# Designing a nanobody against a thioesterase domain-containing protein

Our target was a thioesterase domain-containing protein from Gammaproteobacteria.

Target sequence: MALDLEELHRFVNTVLKANDGDHFTTLGIRSEYVELHRVGMSMPYSDALIGDPDTGVIHGGAITALLDSCCGFAAATALDDLAMVPTIDLRIDYMRAATPSLTVYADAEVYRVSESVIFTRAIAHHGDAGQAIAAAVGNFFRMELALFTDMRREFRAAQKLKQSGQKSRGSDNE

Starting nanobody, numbered sequentially rather than by an antibody scheme: QVQLQESGGGLVQAGGSLRLSCAASGSVSSLYPPGWYRQAPGKQREFVAISGGGYTDYAGSVKGRFTISRDNAKNTVYLQMNSLEPEDTAVYYCNVYRYFTSYWGQGTQVTVSA

The predicted pose of the binder on its target:
């Protein structure tokens, strides 16, 4: 049984764009790639991110949200089917402020999977590994897949409706 | 593992244009995120441009004059440099970032004369 990574990538994009109670849409966090044990994300610069209006330096909380999301979605790639993975712990070393006006990229990697825990690491950066903004280690619960059967069913049904609507007329709302 | 080769540098008069190319080889399925950096003598390497999925970012000093682009079929990244100034004189490096590692080319010299 293998996880469908293209489906997971669509699921990640759905979570990032459609979750009204989540900070993702406010922060502008985007998925760049989803691969087995690895996820890349970006957070383009915007006024909503500014923590210090005098310098334009973004909130550390935005960096935290980016790293938690990236690690969590990377952890999800270690499962046999679509599921949410709750954060147990996220430890972040903030090394330098993100440069105002530049996009922040994050890359996360699963480095260990145990029976109940998925272990990840990540960095936030502007493209130069020698100038990393922050580094994280995140641990996630490996929950039973059966807990997410309804979530998977609903997500897959919604994807089919989008495909049918676009194929027939293109009049449906996105 | 990934090898980058820059080309297209040279000597040009102020106000002129150059197009830099960066060919990627080795174990790269796609470039992500490709960028350009430069280093003038006695200075730290500085950011010039980067192309992520939906966004491009430029250093303030080059915005409007330089354009990053890429040809994924050729695994090649470009930097079009217009309205060059003597302050643009530097060795230009291309870069790709992948899985906690930055890969750098050897650099190409750009010299802008007054």
């Amino acid at each position: 049984m293998a996880l469908d990574l293209e489906e997971l990538h669509r699921f990640v994009n759905t979570v990032l764009k459609a979750n009204d109670g989540d900070h993702f849409t406010t922060l502008g966090i985007r998925s760049e790639y989803v691969e087995l044990h690895r996820v890349g994300m970006s957070m383009p610069y915007s006024d909503a991110l500014i923590g210090d209006p005098d310098t334009g330096v973004i909130h550390g909380g935005a960096i935290t949200a980016l790293l938690d999301s990236c690690c969590g979605f990377a952890a999800a790639t270690a499962l046999d089917d679509l599921a949410m993975v709750p954060t147990i712990d996220l430890r972040i070393d903030y090394m330098r402020a993100a440069t105002p006006s530049l996009t922040v990229y994050a890359d996360a990697e699963v480095y260990r999977v145990s029976e109940s825990v998925i272990f990840t690491r990540a960095i936030a950066h502007h493209g130069d590994a020698g100038q990393a903004i922050a580094a994280a280690v995140g641990n996630f619960f490996r929950m039973e897949l059966a807990l997410f059967t309804d979530m998977r069913r609903e997500f897959r049904a919604a994807q089919k409706l989008k495909q049918s609507g676009q194929k027939s007329r293109g009049s449906d709302n996105e | 593992q990934v090898q980058l080769q820059e080309s297209g540098g040279g000597l040009v008069q102020a106000g002129g244009s150059l197009r830099l190319s960066c060919a990627a080889s080795g174990s790269v399925s796609s470039l992500y995120p490709p960028g350009w950096y430069r280093q003038a003598p006695g200075k730290q390497r500085e950011f010039v441009a980067i192309s992520g999925g939906g966004y491009t970012d430029y250093a303030g000093s080059v915005k409007g004059r330089f354009t990053i682009s890429r040809d994924n079929a050729k695994n090649t990244v470009y930097l079009q440099m217009n309205s060059l100034e003597p302050e643009d004189t530097a060795v230009y490096y291309c870069n790709v970032y992948r899985y906690f590692t930055s890969y750098w080319g050897q650099g190409t010299q750009v010299t802008v004369s007054a």

Every structure and outcome here was computed, and none was measured.

1. We began with Y32G, I50P and Y97H. The binder's Tyr32 had rested against target Glu32, Tyr33 and Tyr105, its Ile50 had grazed target Tyr105, His126 and Gly127, and its Tyr97 had covered target Asp107, Ile123, His125, Gly127 and Ala129. Our model suggested that these substitutions severely hindered recognition, so the starting design remained the incumbent. The candidate could not be placed reliably, perhaps because it lost aromatic surface or because proline distorted its backbone.

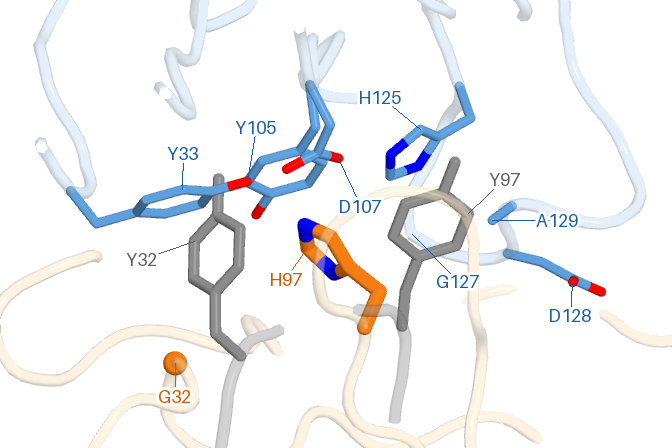
Y97H and Y32G, with old side chains in gray, new ones in orange, and target residues including Tyr33, Tyr105 and His125 in blue. Here and below, any dashes link polar atoms that lie close in one sampled model; a bond that most other predictions lack is treated as absent in the text.

2. Next came P33N, Y97L and Y99K. Alongside Tyr97's broad contact, the binder's Pro33 had touched target Tyr105, while its Tyr99 had hydrogen-bonded to target Glu35 and leaned on Arg38. Judged against the incumbent, the predicted hold was far looser. No dependable binding geometry emerged, leaving us no contacts to explain the loss.

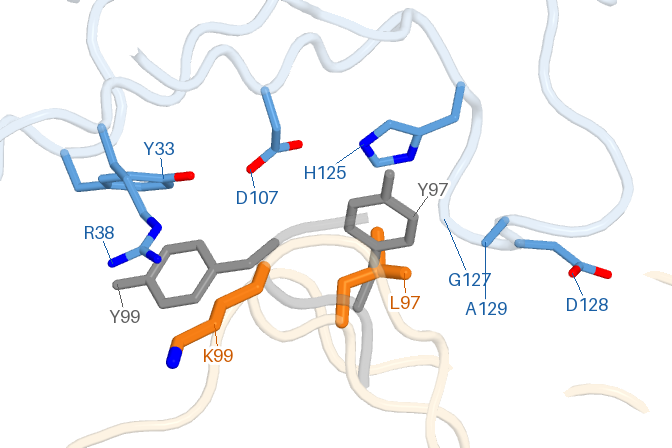
Y97L and Y99K, overlaid on the earlier pose, with target Arg38, Asp107 and His125.

3. Y97K, Y99W and F100W all fell in CDR3, the third binding loop. They replaced the two tyrosines just discussed and Phe100, which had lain across target Asp107 to Glu109 and Arg121 to Ile123. From what the model said, they likely diminished binding greatly. The candidate's placement was uncertain; the bulkier rings may have fitted poorly, or lysine may have been unwelcome.

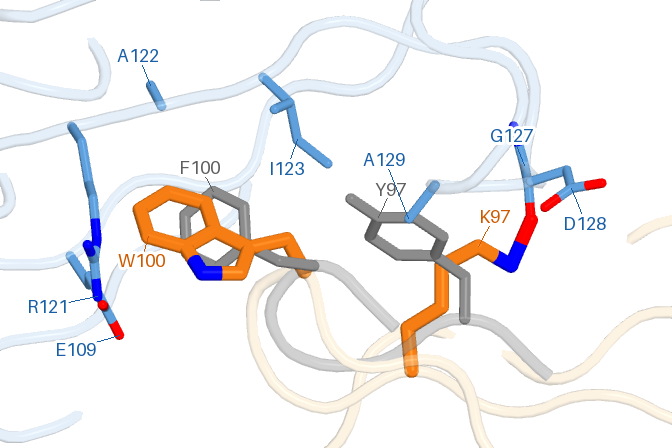
F100W and Y97K with target Glu109, Arg121, Ile123 and Asp128.

4. P33V, Y97W and Y99M again replaced the residues facing target Tyr105, the stretch around Gly127, and Glu35. The model suggested that recognition suffered badly. It offered no trustworthy complex, and we could not separate the effects of the three substitutions.

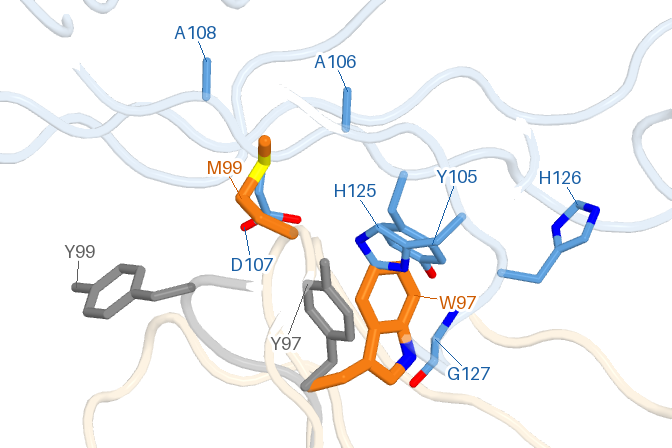
Y97W and Y99M, overlaid on the earlier pose, with target Tyr105, Asp107 and His125.

5. Then we had Y32W, Y97N and T101K. The binder's Tyr32 had met target Glu32, Tyr33 and Tyr105, its Tyr97 had reached from target Asp107 to Ala129, and its Thr101 had only brushed Ala129. The predicted hold was firmer, and this candidate became the incumbent. Trp32 kept the old contacts and added target Met41, Asn97 hydrogen-bonded to the target backbone at Gly127 and Ala129, and Lys101 stayed peripheral. The binder's Ser102 traded its bond to target Gly127 for one to Asp128. A broader ring and a compact amide plausibly helped, though neither was tested alone.

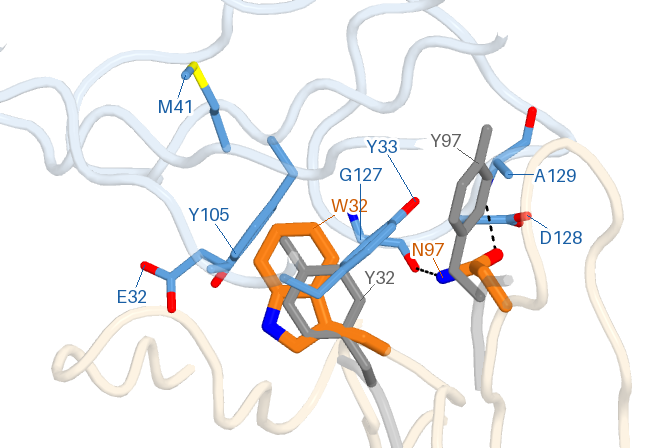
Y32W and Y97N with target Tyr33, Met41, Tyr105, Gly127 and Ala129.

6. P33G, by itself, removed the binder proline that sat against target Tyr105. According to the model, it likely weakened binding drastically. No reliable arrangement was found. Proline restrains a backbone and glycine frees it, so the first binding loop, CDR1, may have lost its shape along with a contact.

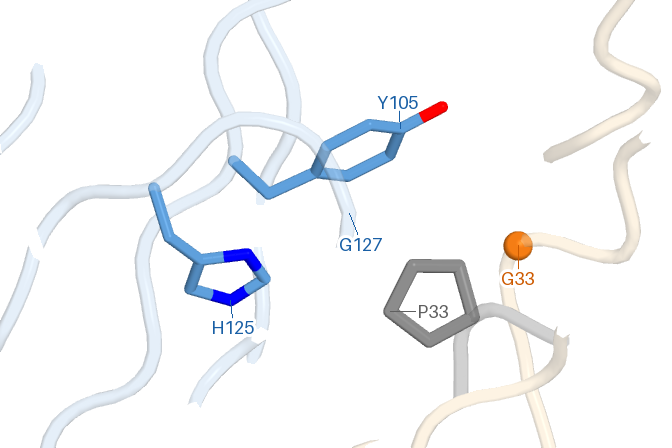
P33G with target Tyr105, His125 and Gly127.

7. In the second loop, CDR2, Y55H replaced a tyrosine resting on target Pro44. Our model suggested that it enhanced recognition, and it was carried into the new incumbent. His55 touched the same proline, so the contacts did not explain the gain. Perhaps a smaller side chain sat more comfortably there.

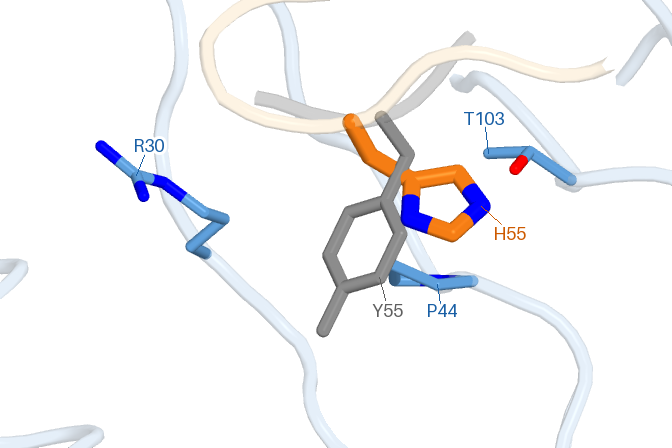
Y55H with target Arg30, Pro44 and Thr103.

8. Y99R replaced the tyrosine that hydrogen-bonded to target Glu35 and lay against Arg38. The modelled hold was neither firmer nor looser than the incumbent's, so Tyr99 stayed. Arg99 formed a salt bridge with target Glu109 but also approached the positive Arg38. Elsewhere, the binder's Arg98 paired with target Glu35, and its Trp32 bonded to target Asp107. Attraction and repulsion may have roughly cancelled.

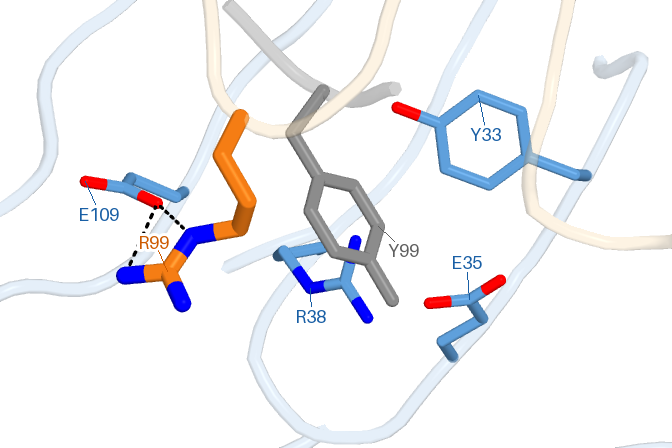
Y99R with target Tyr33, Glu35, Arg38 and Glu109.

9. D57L, Y99G and F100Y came together. The binder's Asp57 had touched target Leu102 and hydrogen-bonded to both backbone and side chain of Thr103; the two rings had faced target Glu35 and the strands around Ala108 and Ala122. From the model's account, binding likely fell steeply. There was no credible complex to inspect. Leucine cannot make aspartate's side-chain hydrogen bonds, but either of the other substitutions could also have been responsible.

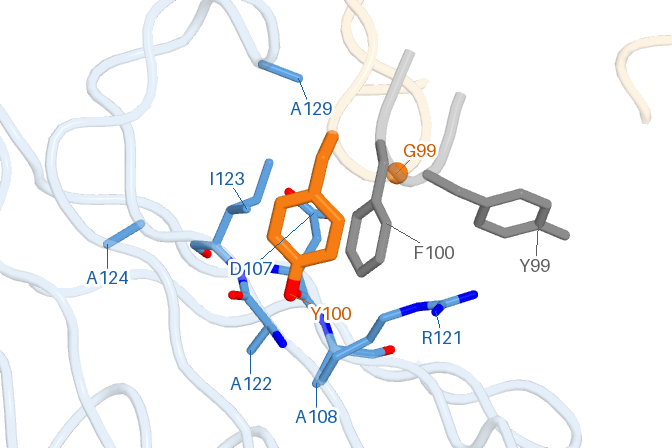
F100Y and Y99G, overlaid on the earlier pose, with target Asp107, Ala108, Arg121 and Ile123.

10. G54T, N97D and Y99V changed a glycine skimming target Arg30 and Glu32, the asparagine bonded to target Gly127 and Ala129, and the tyrosine bonded to target Glu35. Our model suggested much poorer recognition and could not settle on a placement. Aspartate lacks asparagine's donor group and would bring negative charge near target Asp128, which was one possible cause.

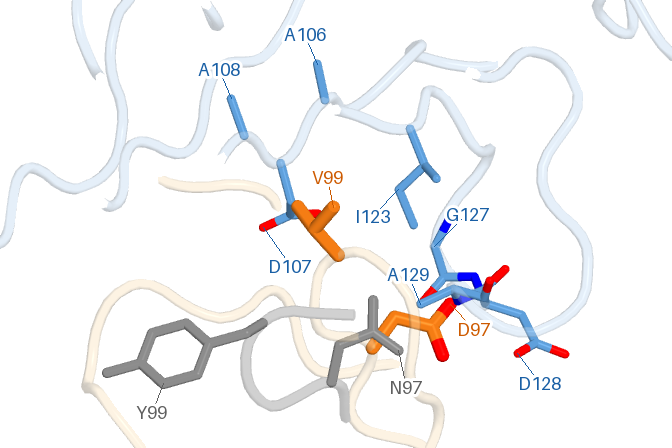
Y99V and N97D, overlaid on the earlier pose, with target Asp107, Gly127, Asp128 and Ala129.

11. N97P replaced that same backbone-bonding asparagine alone. Judged against the incumbent, the computed hold was about the same, and Asn97 was retained. Pro97 nestled against target His125 and Gly127, and the binder's Ser102 gained a bond to the backbone of target Ala129, while bonds to target Glu35 disappeared. Apparently, compact packing could stand in for the amide's hydrogen bonds.

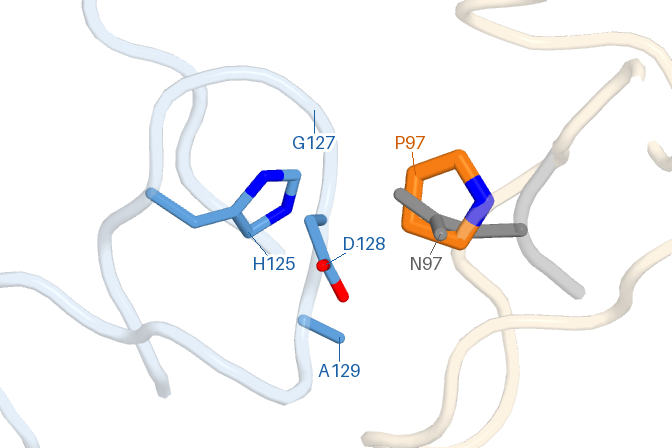
N97P with target His125, Gly127, Asp128 and Ala129.

12. P33K, D57L and F100I altered all three loops, at their contacts with target Tyr105, Thr103 and the strands around Ala108. The model indicated that binding was likely greatly diminished. The binder's position was unresolved. Losing Pro33 had already proved costly once, making it a suspect, though hardly the only one.

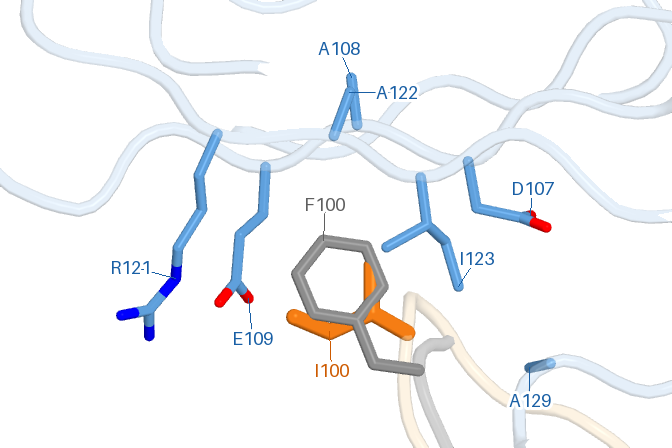
F100I with target Asp107, Ala108, Glu109, Arg121 and Ile123.

13. H55N exchanged the histidine lying on target Pro44. Our model suggested no real effect on recognition, so His55 stayed. Asn55 kept the proline contact; elsewhere, hydrogen bonds to target Glu35 vanished and the binder's Trp32 gained one to target Asp107. A ring seemed unnecessary at position 55.

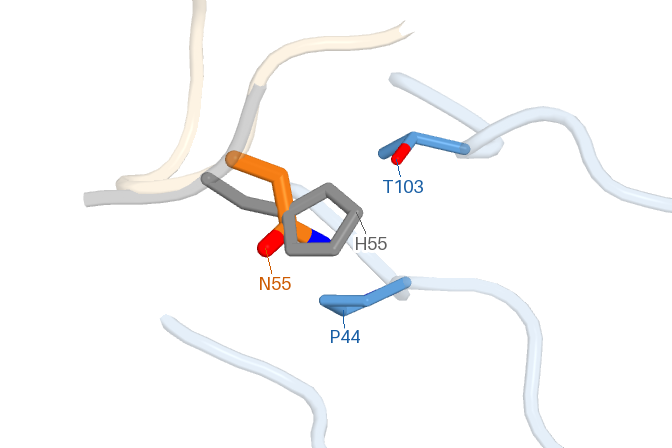
H55N with target Pro44 and Thr103.

14. S30K replaced a CDR1 serine that hydrogen-bonded to target Glu35. The predicted hold was no firmer or looser, and the incumbent stood. You might have expected a salt bridge, but Lys30 found no lasting partner. Instead, the binder's Arg98 paired with target Glu35 and its Trp32 bonded to target Asp107, possibly compensating.

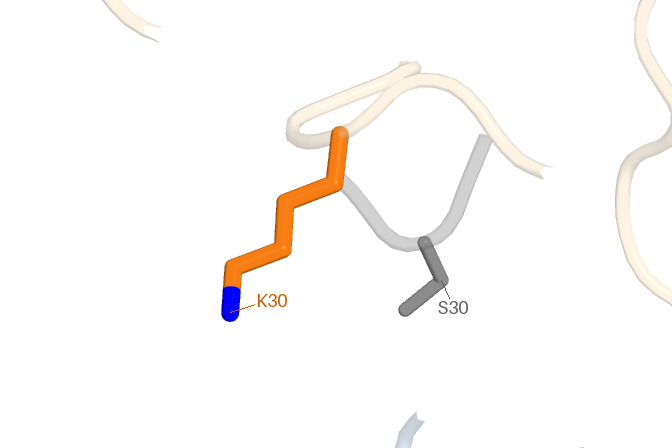
S30K, with the old binder overlaid on the new pose and no target residue near enough to draw.

15. W32Y, N97Y and Y99F restored two original tyrosines and removed the hydroxyl from another. The outgoing residues had engaged target Tyr33 and Tyr105, the Gly127 loop, and Glu35, respectively. From what the model said, binding likely dropped sharply. Yet all three rings made contact: Tyr32 bonded to the backbone of target Met41, Tyr97 lay along the target loop, and Phe99 reached target Arg38 and Asp107 to Glu109. The binder's Phe47 and Ile50 lost contact with target Leu102 and Gly127, respectively, so it may have been seated less well overall.

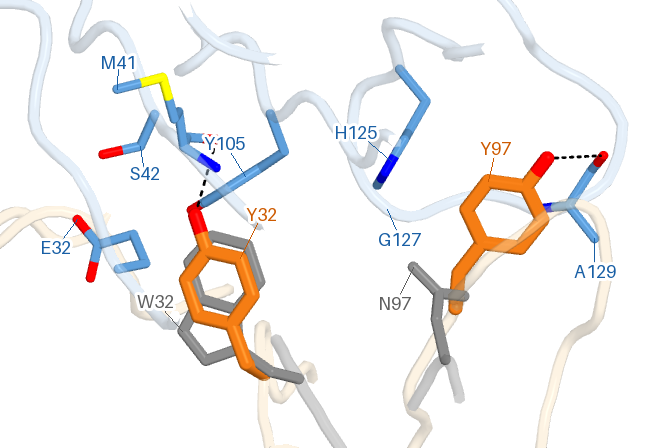
W32Y and N97Y with target Met41, Tyr105, His125 and Gly127.

16. W32D, N97S and Y99R changed those same residues, facing target Tyr105, Gly127 and Glu35. Our model suggested that they strongly hindered recognition. Asp32 and Arg99 had no stable partners, and Ser97 merely touched target Ala129. Since Y99R alone had been tolerated, suspicion fell on the others, particularly an acid replacing a large ring beside target Glu32.

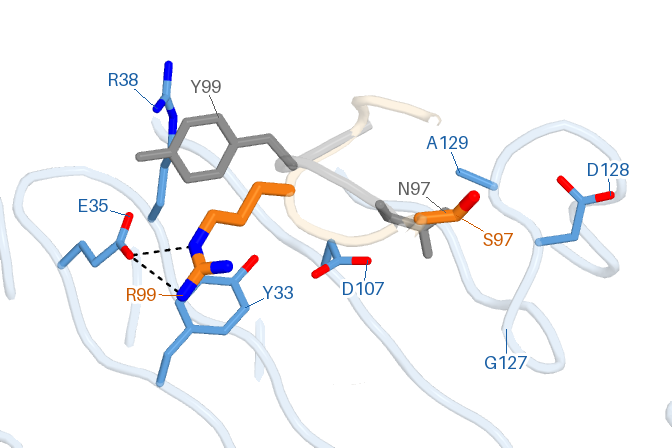
N97S and Y99R with target Glu35, Arg38, Gly127 and Ala129.

17. P33S put serine in place of the proline against target Tyr105. Judged against the incumbent, the predicted hold was looser, and Pro33 stayed. Ser33 still touched that tyrosine, and the loss was milder than with glycine, consistent with proline helping through its rigidity.

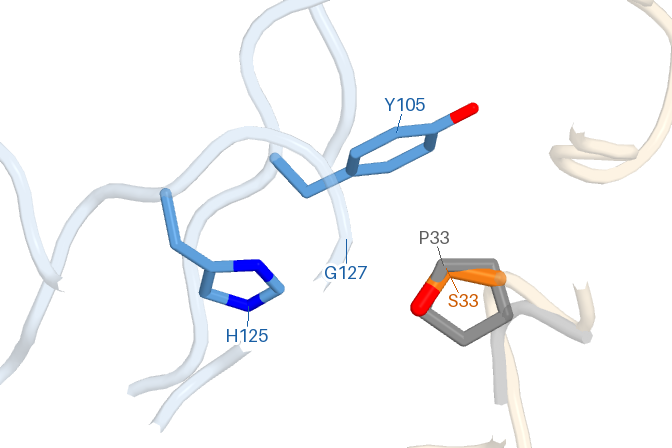
P33S with target Tyr105, His125 and Gly127.

The best design was therefore candidate 7, carrying Y32W, Y55H, Y97N and T101K. It was predicted to bind far better than the start, with moderate confidence in its interface.

Final sequence: QVQLQESGGGLVQAGGSLRLSCAASGSVSSLWPPGWYRQAPGKQREFVAISGGGHTDYAGSVKGRFTISRDNAKNTVYLQMNSLEPEDTAVYYCNVNRYFKSYWGQGTQVTVSA

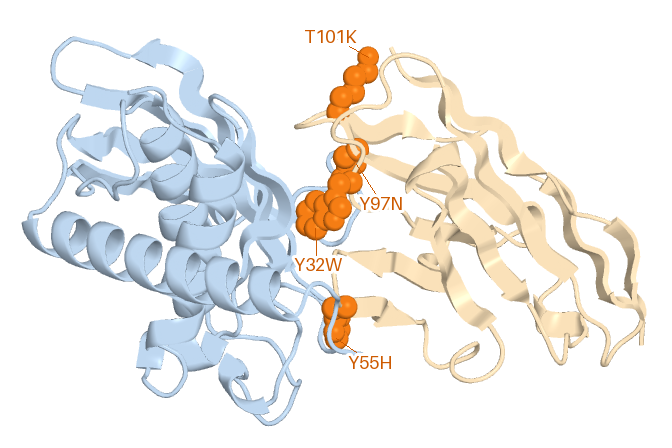
The final complex, with the target pale blue, the binder pale orange and side chains differing from the start as orange spheres.

So what did this target want? In the binder's CDR1, the predictions favored a large aromatic, Trp32, against target Glu32, Tyr33 and Tyr105, with rigid Pro33 beside it. In CDR2, they favored histidine or asparagine over tyrosine at position 55, against target Pro44. In CDR3, they favored a compact residue at position 97, either asparagine bonding to the target's Gly127 loop or proline fitting against it.

The binder's Asp57 bonded to target Thr103, and its Phe100 covered two target strands. Both looked worth keeping, although they were only ever replaced alongside other residues. Its Phe47, Ser102 and Trp104 supplied untested contacts with target Leu102 and Asp128, while its positions 30 and 99 accepted a positive charge without benefit.

The predictions argued against giving up Pro33, and against combinations that stripped the ring from binder position 32 or put a bulky or charged residue at 97. They also cautioned us that a new salt bridge or hydrogen bond need not mean a better design.